The binder covers a mostly helical surface of a death domain-containing protein from the sponge Amphimedon queenslandica. Exposed hydrophobic side chains lie among acidic ones here, and neighbouring loops add more charged groups. The binder is a nanobody, with three variable loops (CDR1, CDR2 and CDR3) carried on a framework.

Target sequence: MASFGAISILYGRTLNIGDLDEVIALLERHNYSKASYNRLGLRLKISQNTLEKIKKDYREVDPCFTECLASWLRKADGVKKPTIGTLIAALRGIGENAVADGIDRERQ

Starting nanobody: QVQLVESGGGLVQAGGSLRLSCAASGSDISGYFVGWYRQAPGKQRELVAAIFPSGSLYYADSVKGRFTLSRDNAKNTVYLQMNSLKPEDTAVYYCNVIKDGSYWGQGTQVTVSS

A model of the two together, with the target as the first chain:
Amino acid sequence: MASFGAISILYGRTLNIGDLDEVIALLERHNYSKASYNRLGLRLKISQNTLEKIKKDYREVDPCFTECLASWLRKADGVKKPTIGTLIAALRGIGENAVADGIDRERQ
Amino acid sequence: QVQLVESGGGLVQAGGSLRLSCAASGSDISGYFVGWYRQAPGKQRELVAAIFPSGSLYYADSVKGRFTLSRDNAKNTVYLQMNSLKPEDTAVYYCNVIKDGSYWGQGTQVTVSS
């Protein structure tokens, strides 16, 4: 049986790097396509230079996706407040509305 | 699929040292996120040390200078050297790998007596 209700530990606060596994799990259970991590990263305010370095340094989507989210949670490139709200907005901005809706429903 | 087995926990006096091991099998974990989390009774799980795909290292402020994370790719194993242990370090320590999914070991108990 899949676990439910875990988003409450992420709600209403600034996220940090210790939340990485929960953020990844959240995206995965709502069927986020990891291949779009570059577009997601840009909407999360990670710079194009940082994303190009990530892409060049890894050959596989999974480590690129992980490093992109890790950069966001570590506030790279002047990211101010990583939050679930910011993540939802970024997902909608890249057209991942079903993923954003799923996460939004978990919030309440 | 990745299977993780933590070992190296135990009972130690304050000021002592332990080395935790996270041995991975099923697939190679080199180049992927590996994190050590800990959870004490009644508290939220806390990331204490991690190595990212980039090779960058993270340490929680509470363990900086005392804990050292290392990786032995030939053995498909990650180590957490814990020095100058304090009673506040008492917790179950879990290894987490993020590859094509998130994988967890069953944890190893660390108990630091004063």

Residues are numbered sequentially along each chain, not by an antibody scheme. All structures and binding changes here come from computational prediction, and none has been measured.

In the starting model, the nanobody's F33 and I98 rest on target L20, while its L47, F52 and Y58 gather around target I17. Framework residues Y37, R45 and W104 meet target D21. Binder Y32, P53 and S54 cover the stretch from the target's own Y58 to E67. Each mutant is made from, and compared with, the working design, meaning the best one so far.

## Mutant 1: S102→L

The swap S102→L in CDR3 is predicted to boost binding greatly. Serine only grazes target D21, whereas leucine lies against target D21, I24 and A25. Binder Y37 also settles against target D21, and binder P53 against target E67. The longer, nonpolar side chain probably helps by covering a patch of helix that serine leaves exposed. L102 enters the working design.

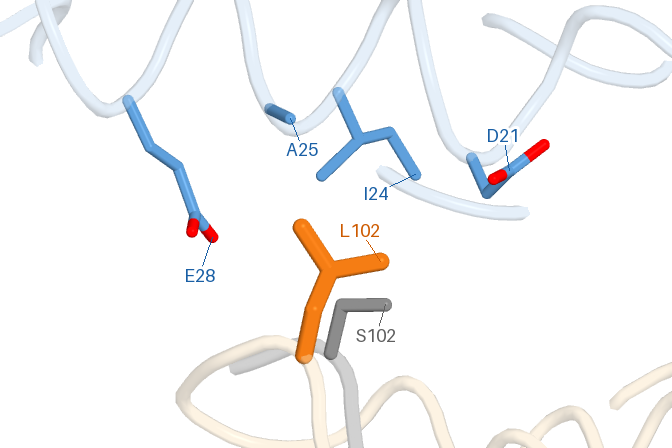
S102→L beside target D21, I24, A25 and E28, with the old side chain in gray, the new one in orange and target residues in blue. In every panel, a dashed line is a polar contact in that particular model; the discussion ignores those that don't recur across predictions.

## Mutant 2: P53→V

With P53→V in CDR2, predicted binding is essentially unchanged. Valine keeps proline's contacts with target Y58, P63 and T66 but misses E67. Binder S54 loses its hydrogen bonds to target Y58 and E67, while binder I98 gains a contact with target T66. Both side chains are compact and nonpolar, which may explain why one can stand in for the other. The working design keeps P53.

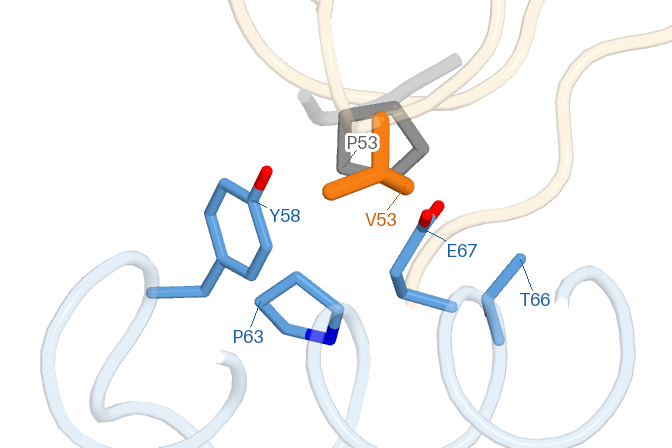
P53→V beside target Y58, P63, T66 and E67.

## Mutant 3: Y32→P

Y32→P in CDR1 is predicted to diminish binding sharply. Tyrosine hydrogen-bonds to target E60 and leans on target P63, but proline makes no lasting contact. CDR3 picks up backbone hydrogen bonds to target D62 and E28, although binder D100 now sits near the like charge of target D62. The loss of tyrosine's contacts is a likely cause, and proline may also distort the loop. The swap is dropped.

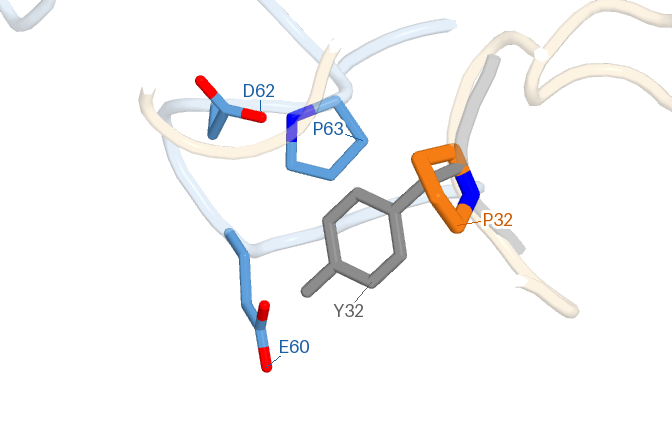
Y32→P with target E60, D62 and P63.

## Mutant 4: F52→L

A boost in binding is predicted for F52→L in CDR2. In the working design, phenylalanine touches target I17, L20 and A70. Leucine keeps the A70 contact and meets target E67 instead of the other two, and binder F33 now reaches target T66. A smaller side chain that is still hydrophobic may let the neighbouring loops seat more comfortably. L52 is carried forward.

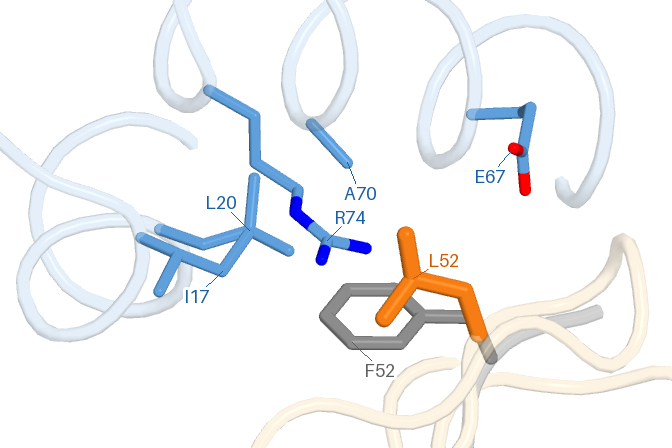
F52→L among target I17, L20, E67, A70 and R74.

## Mutant 5: K99→Y

In CDR3, K99→Y is predicted to diminish binding severely. Lysine only brushes target K34 and D62, yet the tyrosine mutant cannot be placed reliably on the target. Such light contacts do not explain so large an effect, though the charge or flexibility of lysine might support the loop. K99 stays.

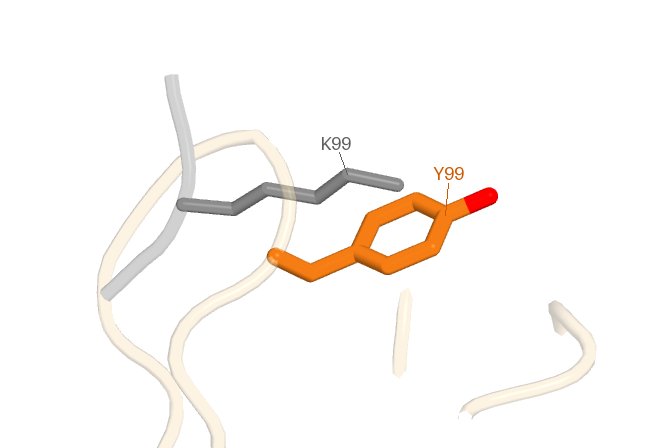
K99→Y, with no target residue close enough to be drawn.

## Mutant 6: Y32→L

Y32→L in CDR1 is expected to diminish binding greatly. The mutant has no dependable docked arrangement, so its contacts cannot be read. Leucine is hydrophobic, but it lacks both tyrosine's flat ring for target P63 and a hydroxyl for target E60. Taken with the proline result, this suggests that the site favors tyrosine's combination of shape and polarity. Y32 is retained.

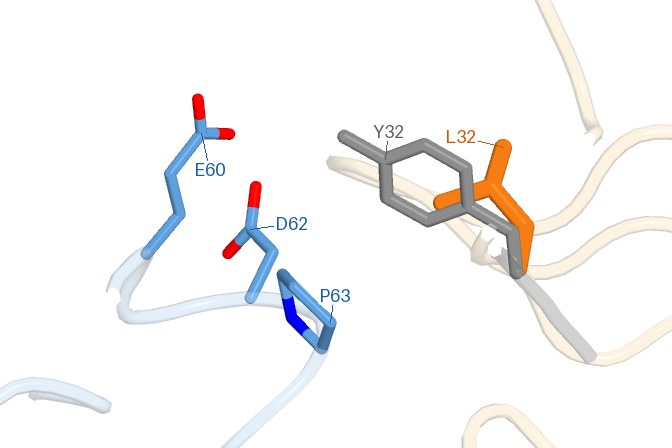
Y32→L with target E60, D62 and P63.

## Mutant 7: G31→H and P53→V

Together, G31→H in CDR1 and P53→V in CDR2 are predicted to boost binding. Histidine, like glycine, only skims target P63, and valine covers the same target residues as proline: Y58, P63, T66 and E67.

The contacts change elsewhere. Binder R45 and W104 now touch target F4, and binder D100 gains a backbone hydrogen bond to target K34. Meanwhile binder F33 leaves target T66, and binder L52 leaves target E67 and A70, suggesting a small shift of the whole nanobody. P53→V alone was neutral, but that was before L52 was present, so neither swap can take the credit by itself. Both join the working design.

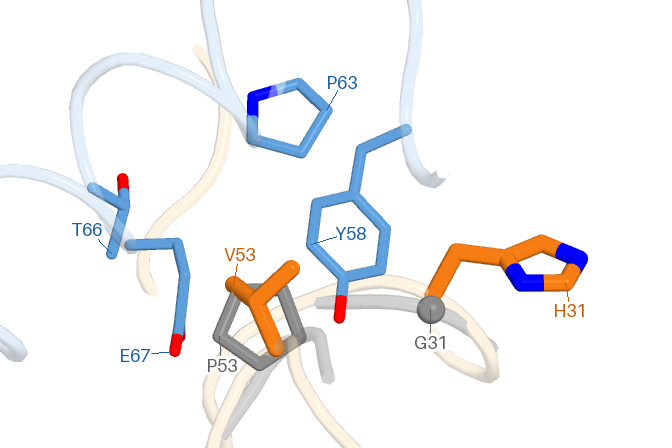
G31→H and P53→V with target Y58, P63, T66 and E67.

## Mutant 8: D100→Y

The CDR3 swap D100→Y is predicted to diminish binding. Aspartate's backbone hydrogen bond to target K34 disappears. Tyrosine instead hydrogen-bonds to target E60 and lies against target D62, with a backbone hydrogen bond there too. These new contacts apparently do not make up for losing a small acidic residue near the target's lysine. D100 remains.

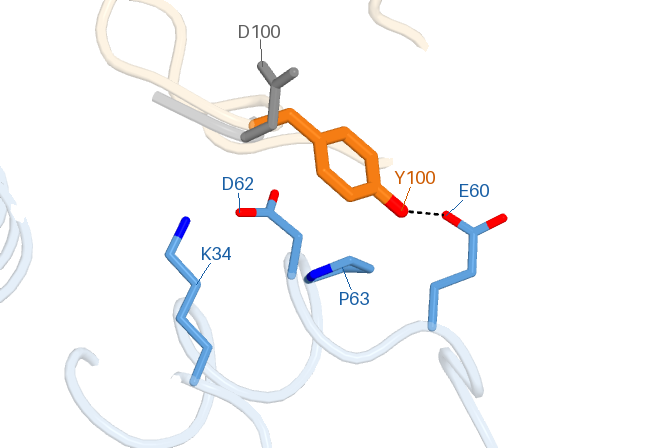
D100→Y near target K34, E60, D62 and P63.

## Mutant 9: D100→R and L102→S

Pairing D100→R with L102→S, both in CDR3, is predicted to diminish binding heavily. Arginine forms salt bridges with target E60 and D62 but gives up the backbone bond to target K34. Serine loses leucine's contact with target A25 and hardly reaches target D21. Binder Y37 also moves from target D21 to G18. Undoing the earlier leucine gain plausibly costs something, but this mutant cannot separate the two swaps. Neither is kept.

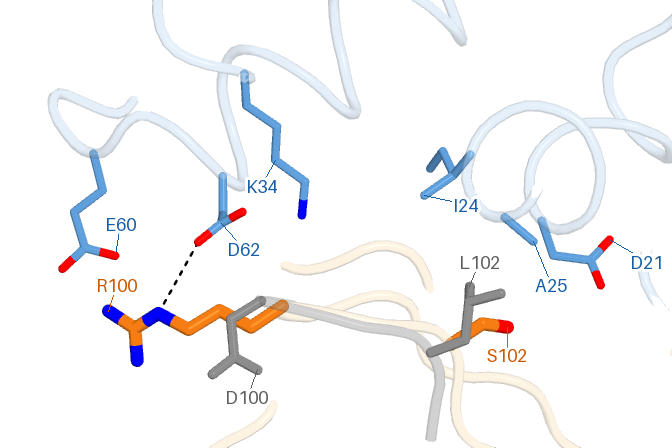
D100→R and L102→S with target D21, I24, A25, K34, E60 and D62.

## Mutant 10: S54→D

Predicted binding diminishes with S54→D in CDR2. Serine makes a backbone hydrogen bond to target E67, whereas aspartate presses a negative charge against that glutamate. It does gain a salt bridge to target R74, which also bonds with binder S56. However, binder V53 loses target P63 and binder W104 loses target F4. Repulsion and a disturbed fit probably outweigh the gains, and S54 stays.

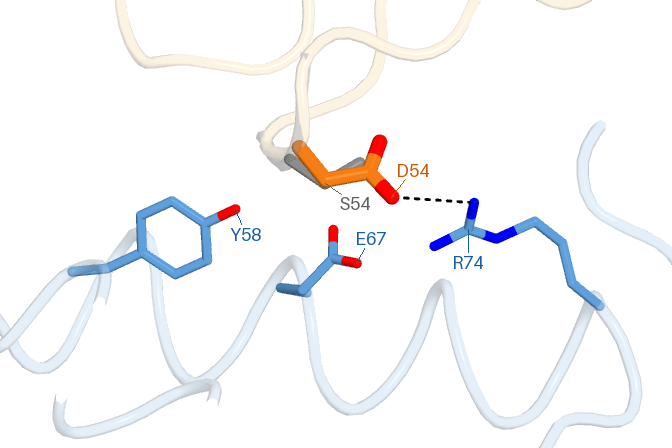
S54→D beside target Y58, E67 and R74.

## Mutant 11: F33→V and Y58→L

The binder swaps F33→V in CDR1 and Y58→L in CDR2 are together predicted to diminish binding greatly. The original rings rest on target L20 and I17, respectively, and without them no trustworthy complex emerges. Smaller side chains may fall short of these hydrophobic residues, though either swap or both could be responsible. The working design keeps both rings.

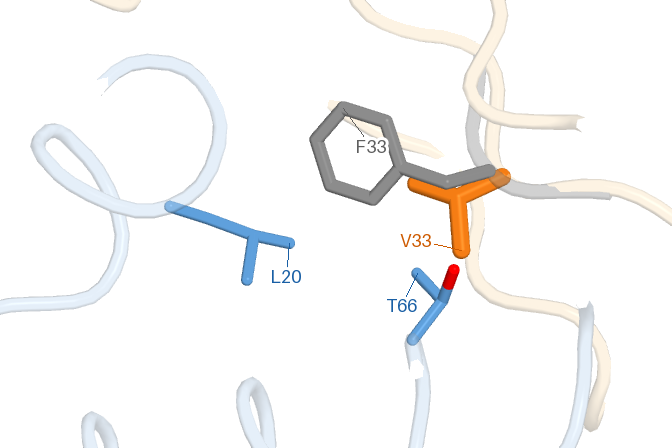
F33→V near target L20 and T66, with the mutant laid onto the earlier design's pose.

## Mutant 12: G101→Q

G101→Q in CDR3 leaves predicted binding about where it was. Glycine and glutamine both make only glancing contact with target E28 and K34. There seems to be room for a side chain here, but glutamine finds no firm partner. The swap is not adopted.

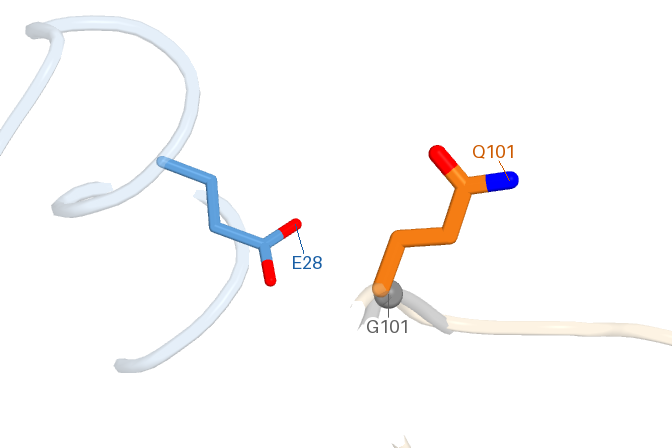
G101→Q near target E28.

## Mutant 13: I98→T

I98→T in CDR3 is predicted to diminish binding steeply. Isoleucine spans target L20, I24 and T66, linking two helical stretches, while threonine reaches only T66. The shorter, more polar side chain probably leaves the target's L20 and I24 poorly covered, showing how much can depend on a small change at a hydrophobic contact. I98 is kept.

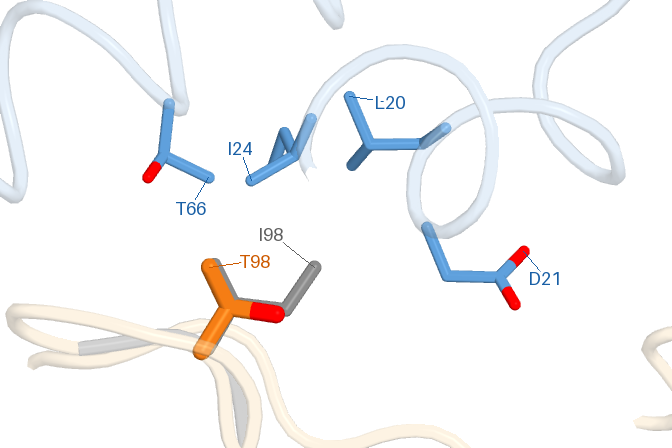
I98→T among target L20, D21, I24 and T66.

## Mutant 14: S56→R

Binding is expected to diminish greatly with S56→R in CDR2. Serine sits just within reach of target R74, and the mutant's position on the target is uncertain. A bulky positive side chain next to another arginine could cause crowding or repulsion, although there is no reliable structure to confirm either. S56 remains.

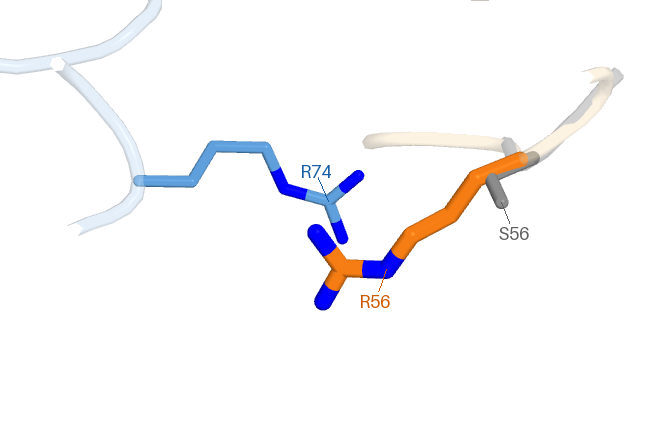
S56→R near target R74, with the mutant laid onto the earlier design's pose.

## Mutant 15: N96→G

Little change in binding is predicted for N96→G in CDR3. Asparagine has only a marginal contact with target D21, and glycine has no consistent one. Binder Y37 loses its hydrogen bond to target D21, while binder I98 gains contact with that residue. The asparagine side chain appears to contribute little, but removing it brings no advantage, so the working design is unchanged.

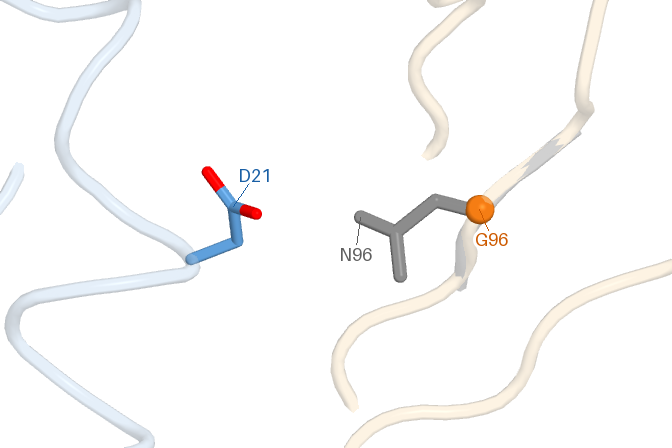
N96→G near target D21.

## Mutant 16: S54→R

In CDR2, S54→R is predicted to diminish binding drastically. Serine's backbone bond is to target E67, so a positive replacement might look attractive, but the mutant finds no convincing placement. Since aspartate is also unfavorable, limited space may matter more here than the sign of the charge. The swap is discarded.

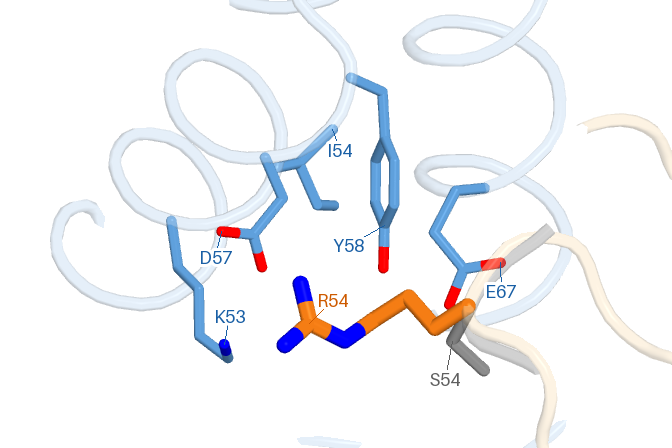
S54→R near target K53, I54, D57, Y58 and E67, with the mutant laid onto the earlier design's pose.

## Mutant 17: F33→P and K99→R

Combining F33→P in CDR1 with K99→R in CDR3 is predicted to diminish binding by a wide margin. The modelled complex is too uncertain to supply new contacts. Proline removes the ring that covers target L20 and constrains the backbone, while arginine preserves the positive charge near target K34 and D62. The first is the more drastic chemical change, but neither swap is tested alone. Both are dropped.

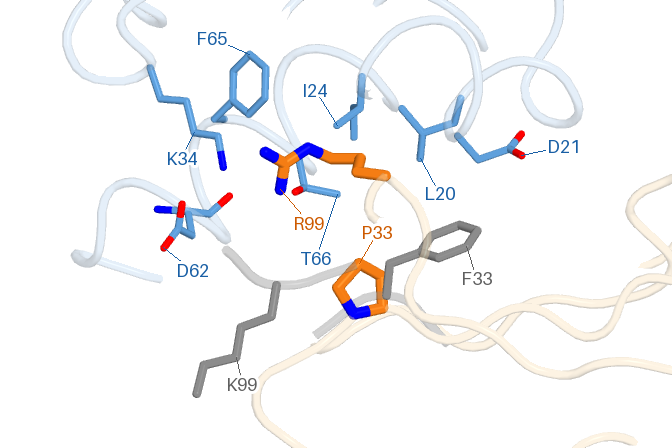
F33→P and K99→R with target L20, D21, I24, K34, D62, F65 and T66, with the mutant laid onto the earlier design's pose.

## Mutant 18: D100→R

On its own, D100→R in CDR3 is predicted to diminish binding strongly. Arginine trades the backbone bond to target K34 for contact with target D62, and binder V53 slips off target P63. This swap is therefore costly even with binder L102 in place. Like tyrosine, arginine may pull the loop away from target K34, with its positive charge perhaps adding repulsion. D100 stays.

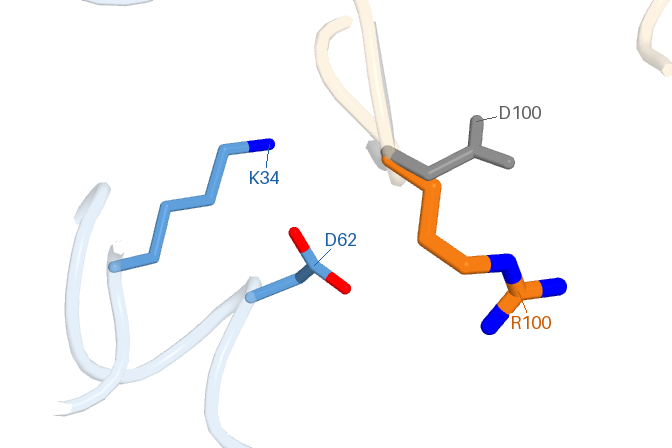
D100→R beside target K34 and D62.

## Mutant 19: S54→G

S54→G in CDR2 is predicted to diminish binding. Glycine makes a backbone hydrogen bond to target Y58 in place of serine's bond to target E67. Small size alone is apparently not enough: serine may hold a local shape that glycine loosens and larger residues disturb. The working design keeps S54.

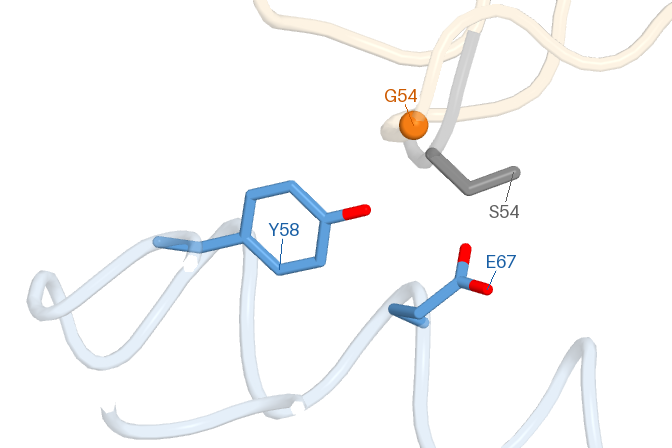
S54→G beside target Y58 and E67.

## The final design

The best design is mutant 7, which carries G31→H, F52→L, P53→V and S102→L. Together these swaps are predicted to boost binding greatly over the starting nanobody, and the interface is modelled with confidence.

Final sequence: QVQLVESGGGLVQAGGSLRLSCAASGSDISHYFVGWYRQAPGKQRELVAAILVSGSLYYADSVKGRFTLSRDNAKNTVYLQMNSLKPEDTAVYYCNVIKDGLYWGQGTQVTVSS

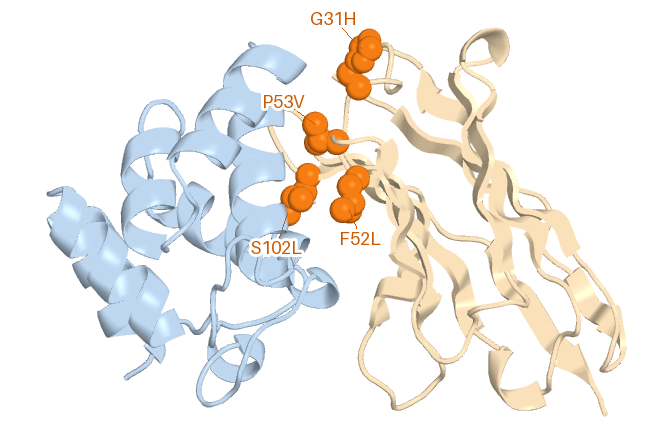
The whole final complex, with the target in pale blue, the binder in pale orange and the side chains that differ from the start as orange spheres.

## What this target wants from a binder

The predictions favor hydrophobic cover for the target helix bearing L20, D21, I24 and A25, supplied by binder I98 and L102. They also favor tyrosine at binder position 32, where it meets target E60 and P63. In CDR2, leucine is preferred to phenylalanine at 52, and compact nonpolar residues suit 53, with valine adopted alongside H31. The rings of binder F33 and Y58 look worth keeping over target L20 and I17, though they were changed only in paired swaps. Framework Y37, R45 and W104 surround target D21, but their importance is untested.

Among the binder's polar positions, the predictions favor serine at 54 and 56, lysine at 99, and aspartate at 100 near target K34. Binder positions 96 and 101 tolerate the swaps tried, without benefit. The changes to avoid in the binder are small polar residues at 98 or 102, loss of the tyrosine at 32, glycine or a charged residue at 54, tyrosine at 99, and bulky replacements at 56 or 100. Although this surface is rich in acidic residues, adding arginine at binder position 54, 56 or 100 is predicted to diminish binding greatly.